# Shaping a nanobody against a helix-turn-helix protein

The target is a helix-turn-helix domain-containing protein from Enterobacteriaceae. Its site is largely helical, mixing exposed tryptophans and aliphatic side chains with several charges.

Target sequence: MDNQLKIKISNHMTQMSIGEHFGISSQAVGKWLRKGVIPPRRILPLCEILEWKVTPHEIDPAAYRRNRSAVWLIWKMAIYV

Starting nanobody: EVQLVESGGGLVQPGGSLRLSCAASGYTGSFAIMGWYRQAPGKGREFVAAISVDGSTDYADSVKGRFTISRDNSKNTVYLQMNSLRAEDTAVYYCAALAVRYGPTFYWGQGTQVTVSS

The two are predicted to dock like this:
Amino acid sequence: MDNQLKIKISNHMTQMSIGEHFGISSQAVGKWLRKGVIPPRRILPLCEILEWKVTPHEIDPAAYRRNRSAVWLIWKMAIYV
Amino acid sequence: EVQLVESGGGLVQPGGSLRLSCAASGYTGSFAIMGWYRQAPGKGREFVAAISVDGSTDYADSVKGRFTISRDNSKNTVYLQMNSLRAEDTAVYYCAALAVRYGPTFYWGQGTQVTVSS
């Protein structure tokens, strides 16, 4: 993970607080940040608990384009159900 | 418990303006998207406008240029400025919000009546 991105995350939440939210150890969160691989289902929840100071595109640019299409797609699909 | 409460509805003449507000309570943090839907008597619920936490917006074609959505992320509040109102804008307006921290979850308000009539 980009060092600037690690700093942004740490400025908003400790690894222990992130781990408490997801029900995992702070060491498991530390592994995410060192390896730069966050489980796909955790990316949007992580961005929300970080108060959107870190974007999904910053976390996984291959999976999330700058136009933020994933949240808009969720919005449109769920409302039809 | 999360609750969305709409306000600002009422009776207005054609060409008039109203400002709707929707305040969320019982939620810590910022919703991914907040927005407005409306339902006229005897019709299905239709999309009006939505705004994401980053400020990007989407509008129904029928309201573009007349309605402006905005939000205050620090208060979990969304606003709808409605200008140049027409009779066809008469509906119950519902606030909606998408949260994602615990997986995708939608919340709905109980609605506020907007009536555009001479």

Numbering runs sequentially along each chain, without an antibody scheme. All structures and outcomes here are computed, so real binding may differ. Each variant is built on and compared with the current lead, initially the starting nanobody.

## CDR2 and the contacts beside it

Problem: Is any binding benefit predicted from A50N+S52A?

Solution: No benefit, no harm. In CDR2, A50 rests against target W72 and W75, and S52 against W72. N50 keeps only W75, while A52 has no lasting contact. The pose shifts, costing binder I33 its W72 contact, S56 its W72 hydrogen bond and L98 its W75 contact. These losses do not explain the even result. The lead stays.

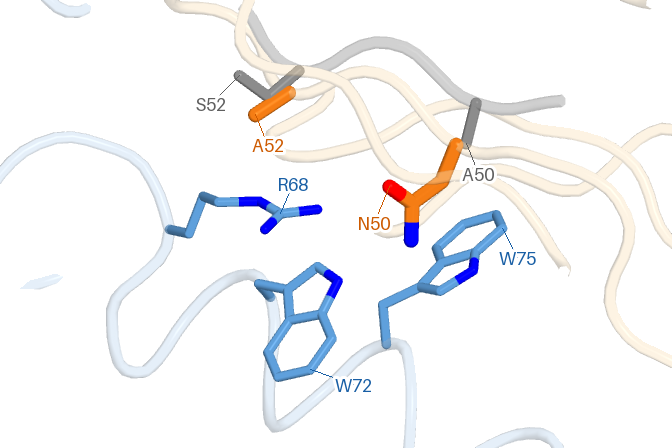
A50N+S52A near target R68, W72 and W75, with old side chains gray, new ones orange and target residues blue. The close-ups each come from a single predicted structure, whose polar contacts are dashed; some don't hold up in repeat predictions, and the text doesn't count them.

Problem: Is A50S+L98F likely to gain or lose affinity?

Solution: It is predicted to lose affinity and is dropped. S50 retains target W75 but loses W72, while F98 in CDR3 meets I74 and W75 as leucine does. Binder R101 gains a salt bridge to E51, but S56 loses its W72 hydrogen bond and P104 leaves I74. Neither mutation can be blamed individually.

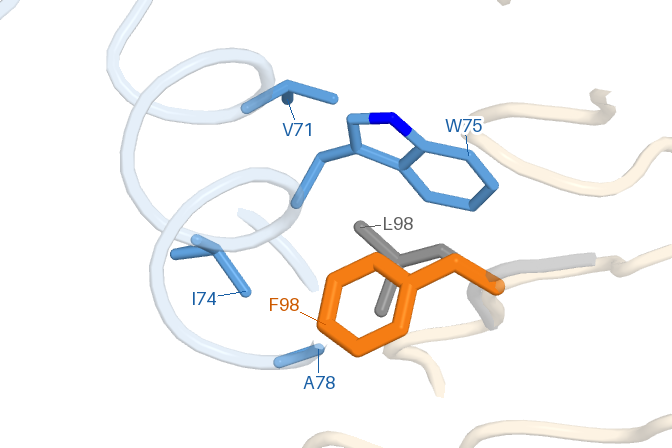
L98F with target V71, I74, W75 and A78.

Problem: With Y27H+L98F, does the modelled binder become less sticky?

Solution: No, about equally sticky, so the lead stands. In CDR1, H27 gives up tyrosine's hydrogen bond to target E48, while binder S30 gains a backbone hydrogen bond to E51. F98 again meets I74 and W75. Its tolerance here suggests that A50S, or the combination, causes the previous loss.

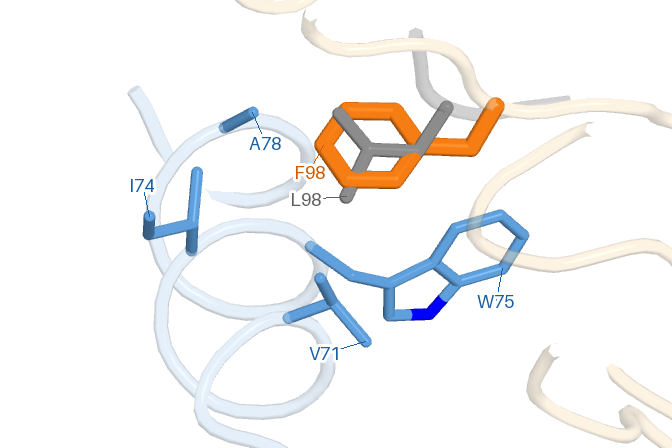
L98F beside target V71, I74, W75 and A78.

## CDR3 and CDR2 around the target's E48 and tryptophans

Problem: Does R101I offer any predicted binding benefit?

Solution: None. It is a liability and is discarded. I101 in CDR3 preserves arginine's backbone hydrogen bonds to target H21 and E48 and its packing against H21, E48 and I49, but cannot form the E48 salt bridge. Although binder S30 adds a backbone hydrogen bond to E48, the missing charge pair probably matters more.

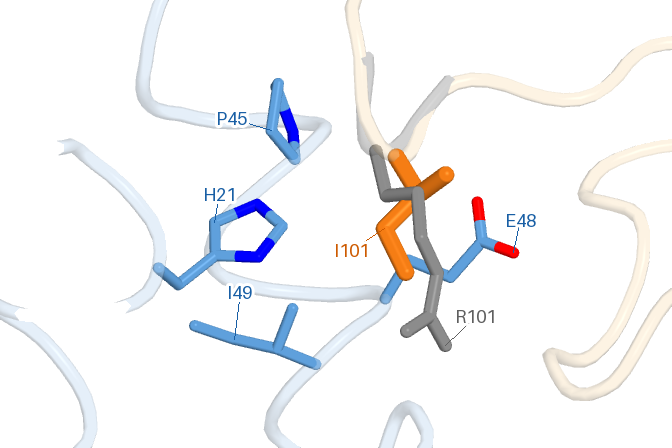
R101I with target H21, P45, E48 and I49.

Problem: Should V53L gain or lose affinity?

Solution: It is expected to lose a great deal and is rejected. V53 in CDR2 leans on target W52. With leucine, the nanobody cannot be placed reliably, so no new contacts explain why such a small chemical change costs so much.

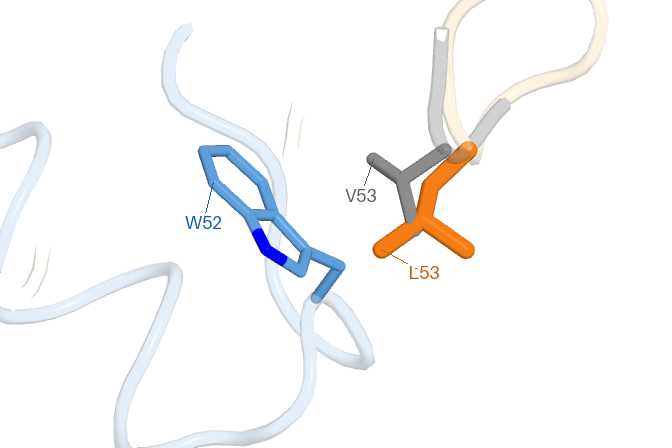
V53L next to target W52.

Problem: Does D54E+V100L make the binder less sticky in the prediction?

Solution: Yes, less sticky, and the lead is unchanged. Unlike the unengaged D54 in CDR2, the longer E54 touches target R68 and forms a salt bridge. L100 in CDR3 keeps valine's contacts with L44, E48 and W52 and adds V71. However, binder S30 loses its backbone hydrogen bond to W52, and R101 its E48 salt bridge. These losses may outweigh the additions.

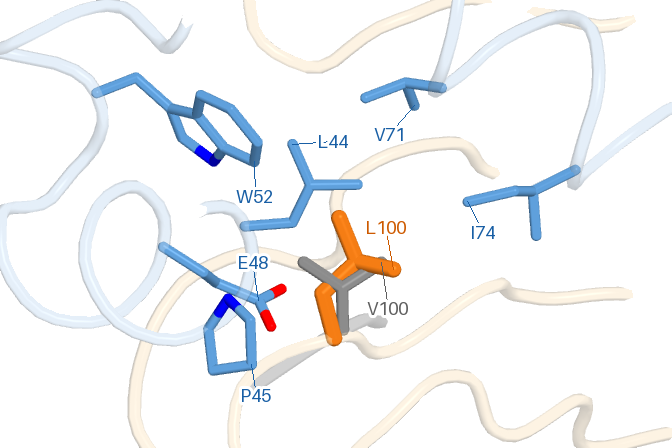
V100L among target L44, P45, E48, W52, V71 and I74.

Problem: Is any binding benefit expected from G35E+S52D?

Solution: None. The pair is a severe predicted liability and is dropped. G35 in CDR1 grazes target W75, and S52 lies against W72; the variant yields no trustworthy arrangement. Acids beside these rings may be costly to strip of water, though either mutation could be responsible.

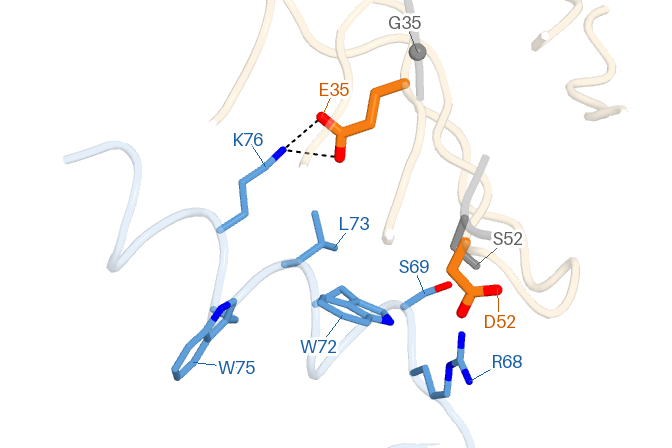
G35E+S52D with target R68, S69, W72, L73, W75 and K76.

Problem: Is V53F+S56G likely to raise or lower affinity?

Solution: It is predicted to raise affinity and becomes the current lead. Where valine reaches only target W52, F53 also covers N67 and V71. G56 gives up serine's W72 hydrogen bond and just skims R68 and W72. The ring's broader coverage is a plausible cause, but this pair cannot separate the two mutations.

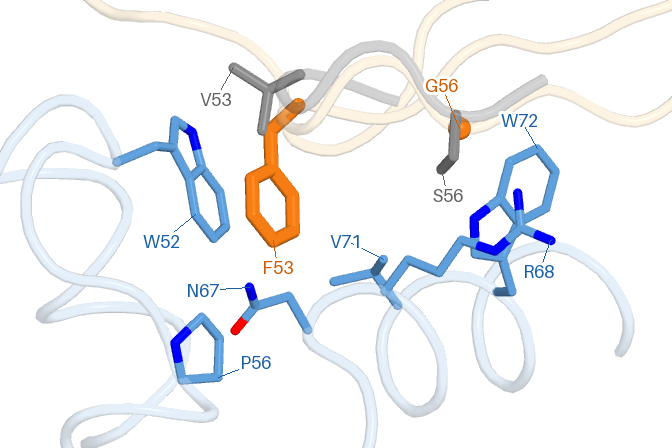
V53F+S56G with target W52, P56, N67, R68, V71 and W72.

## CDR1 and its neighbours

Problem: With I33V, is the binder expected to become less sticky?

Solution: No, stickier, and the mutation joins the lead. I33 in CDR1 contacts target V71, W72 and W75; the smaller valine keeps V71 and W75, while binder F106 newly reaches V81. Removing a methyl group may let the surfaces settle together more comfortably.

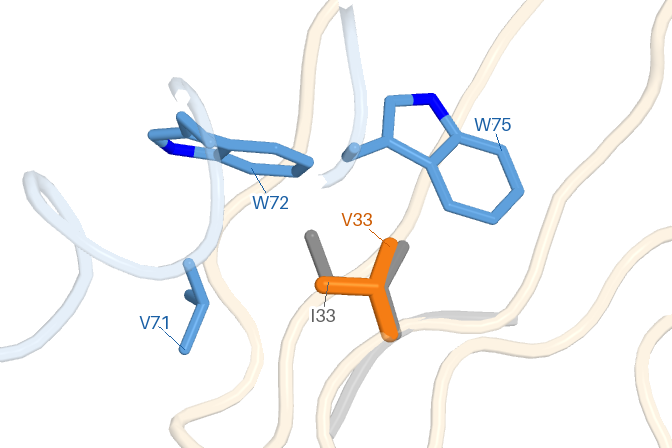
I33V against target V71, W72 and W75.

Problem: Any binding benefit from S30R+I51L?

Solution: Yes, a predicted benefit, and both are carried forward. R30 in CDR1 keeps serine's backbone hydrogen bonds to target E51 and W52, trading a side-chain hydrogen bond to E51 for packing against W52. Arginine's long side chain suits an aromatic face, which may explain the gain. L51 in CDR2, like isoleucine, only brushes W72, but its contribution is not isolated.

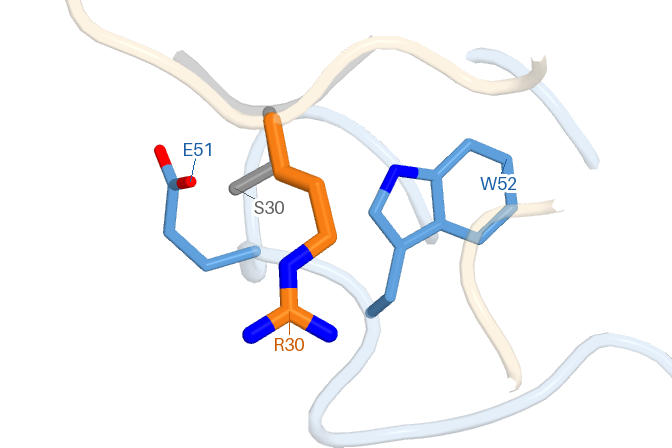
S30R with target E51 and W52.

Problem: Is F31M likely to gain or lose affinity?

Solution: Likely neither; predicted affinity holds, and the lead keeps F31. Both side chains at this CDR1 position make only glancing contact with target E48 and W52, so little changes at the interface.

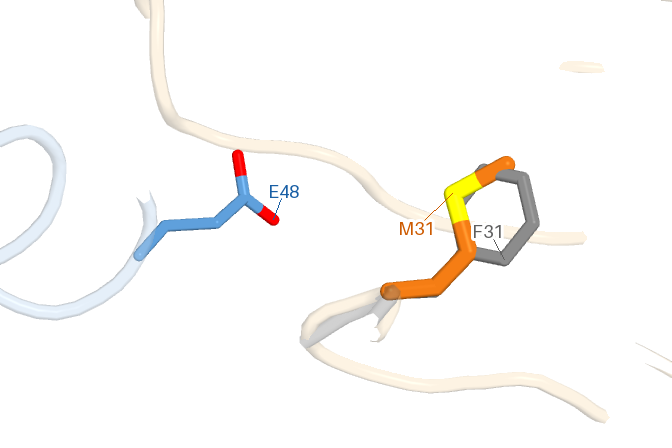
F31M near target E48.

## The loops facing the target's W52 and E48

Problem: Does F53L+A99T leave the modelled binder less sticky?

Solution: Yes, much less sticky, so it is rejected. In the current lead, F53 spans target W52, P56, N67 and V71; leucine retains only W52. T99 in CDR3 hydrogen-bonds to E48, which alanine hardly reaches, but binder R30 loses its E51 and W52 contacts. Given the V53L result, leucine is the likelier culprit.

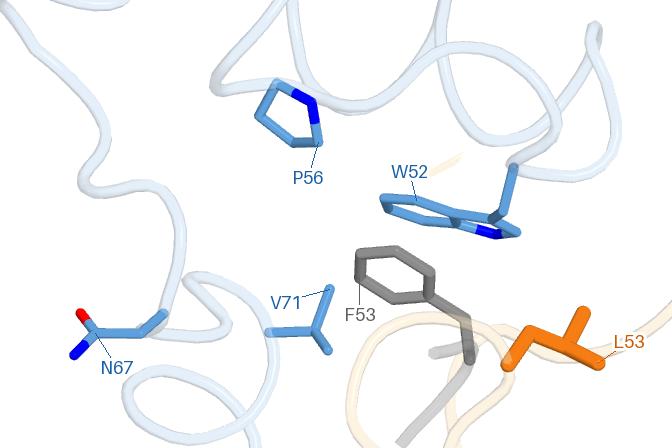
F53L with target W52, P56, N67 and V71.

Problem: Does A99E bring any predicted binding benefit?

Solution: No benefit, no harm, and A99 stays. Replacing this marginal contact with glutamate puts a negative charge near target E48. Repulsion would be a reasonable guess, and the contacts do not show why no penalty appears.

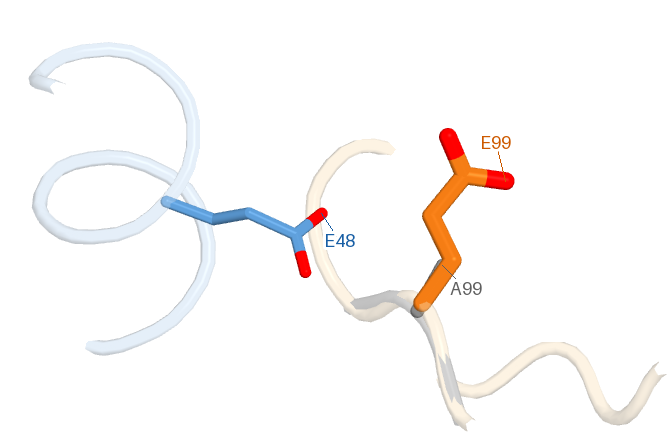
A99E beside target E48.

Problem: Should F31V+Y102T gain or lose affinity?

Solution: It is expected to lose affinity and is set aside. V31 remains as peripheral to target E48 and W52 as phenylalanine. In CDR3, Y102 rests against H21, which the short threonine scarcely reaches. Losing that ring contact is a plausible cause, although V31 could also disturb its own loop.

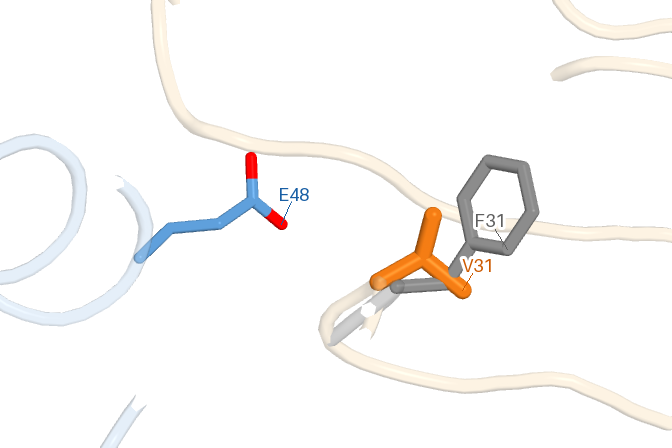
F31V near target E48.

Problem: With G29N+F53Y, is the binder predicted to become less sticky?

Solution: No, about equally sticky, and the lead remains. G29 in CDR1 merely grazes target E51, whereas N29 contacts E48 and E51, hydrogen-bonding to the former's backbone and to the latter. Y53 keeps W52, N67 and V71, loses P56 and hydrogen-bonds to the N67 backbone. Binder Y27 gains packing against E48, but R101 loses its salt bridge there. Gains and losses may cancel.

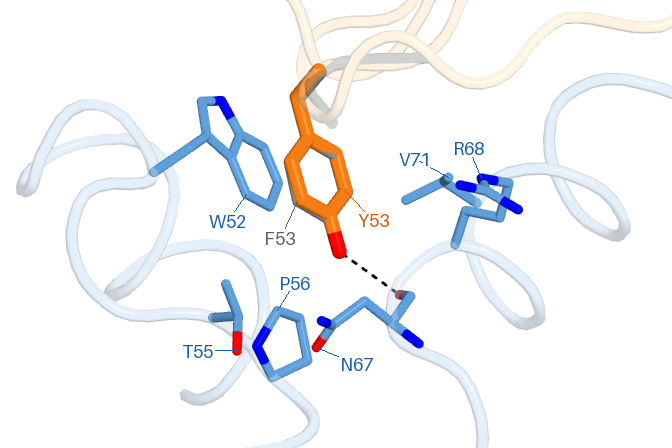
F53Y with target W52, T55, P56, N67, R68 and V71.

Problem: Is any binding benefit predicted from F53I?

Solution: None. It is a liability and is not kept. Isoleucine touches only target W52, abandoning P56, N67 and V71. Binder R30 also loses its E51 backbone hydrogen bond and W52 packing, and V33 leaves V71. This single mutation suggests that the ring both covers the patch and supports CDR1's contacts.

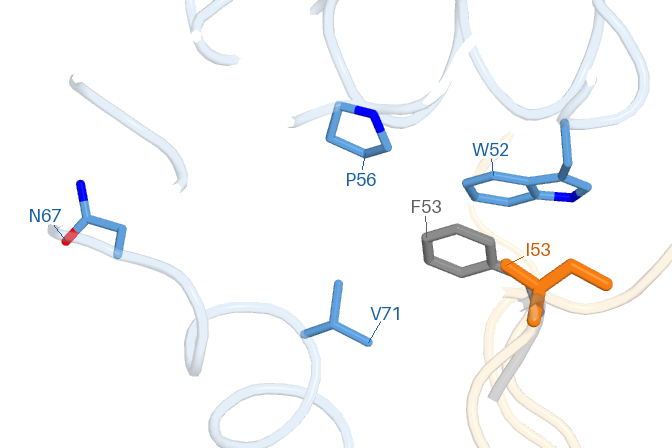
F53I with target W52, P56, N67 and V71.

## The whole interface

The best design carries S30R+I33V+I51L+V53F+S56G. Its predicted binding is far better than the starting nanobody's, and its interface is modelled with confidence.

Final nanobody: EVQLVESGGGLVQPGGSLRLSCAASGYTGRFAVMGWYRQAPGKGREFVAALSFDGGTDYADSVKGRFTISRDNSKNTVYLQMNSLRAEDTAVYYCAALAVRYGPTFYWGQGTQVTVSS

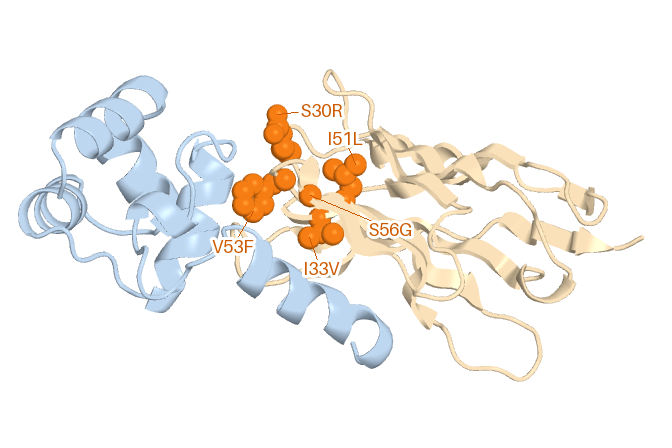
The final complex, with the target pale blue, the binder pale orange and side chains that differ from the start as orange spheres.

The predictions favor an aromatic ring at binder position 53, spanning target W52, N67 and V71, with R30 also lying against W52. They prefer valine to isoleucine at 33, facing V71 and W75. Binder A50 and S52 sit against W72, while Y37, F47, L98 and F106 surround W75 with largely nonpolar surface.

In CDR3, the predictions favor keeping V100 against target L44, E48 and W52, a positive R101 paired with E48, and probably the Y102 ring against H21. Binder D54 and D58 complement target R68 and K76 in the final model, though their value is not tested separately.

The changes to avoid, by these predictions, are leucine or isoleucine at 53, removing the charge at 101, and introducing acids together at 35 and 52. Positions 31 and 99 accept methionine and glutamate respectively without predicted gain, and extra contacts offer no expected advantage in the variants that also break the R101 salt bridge to E48.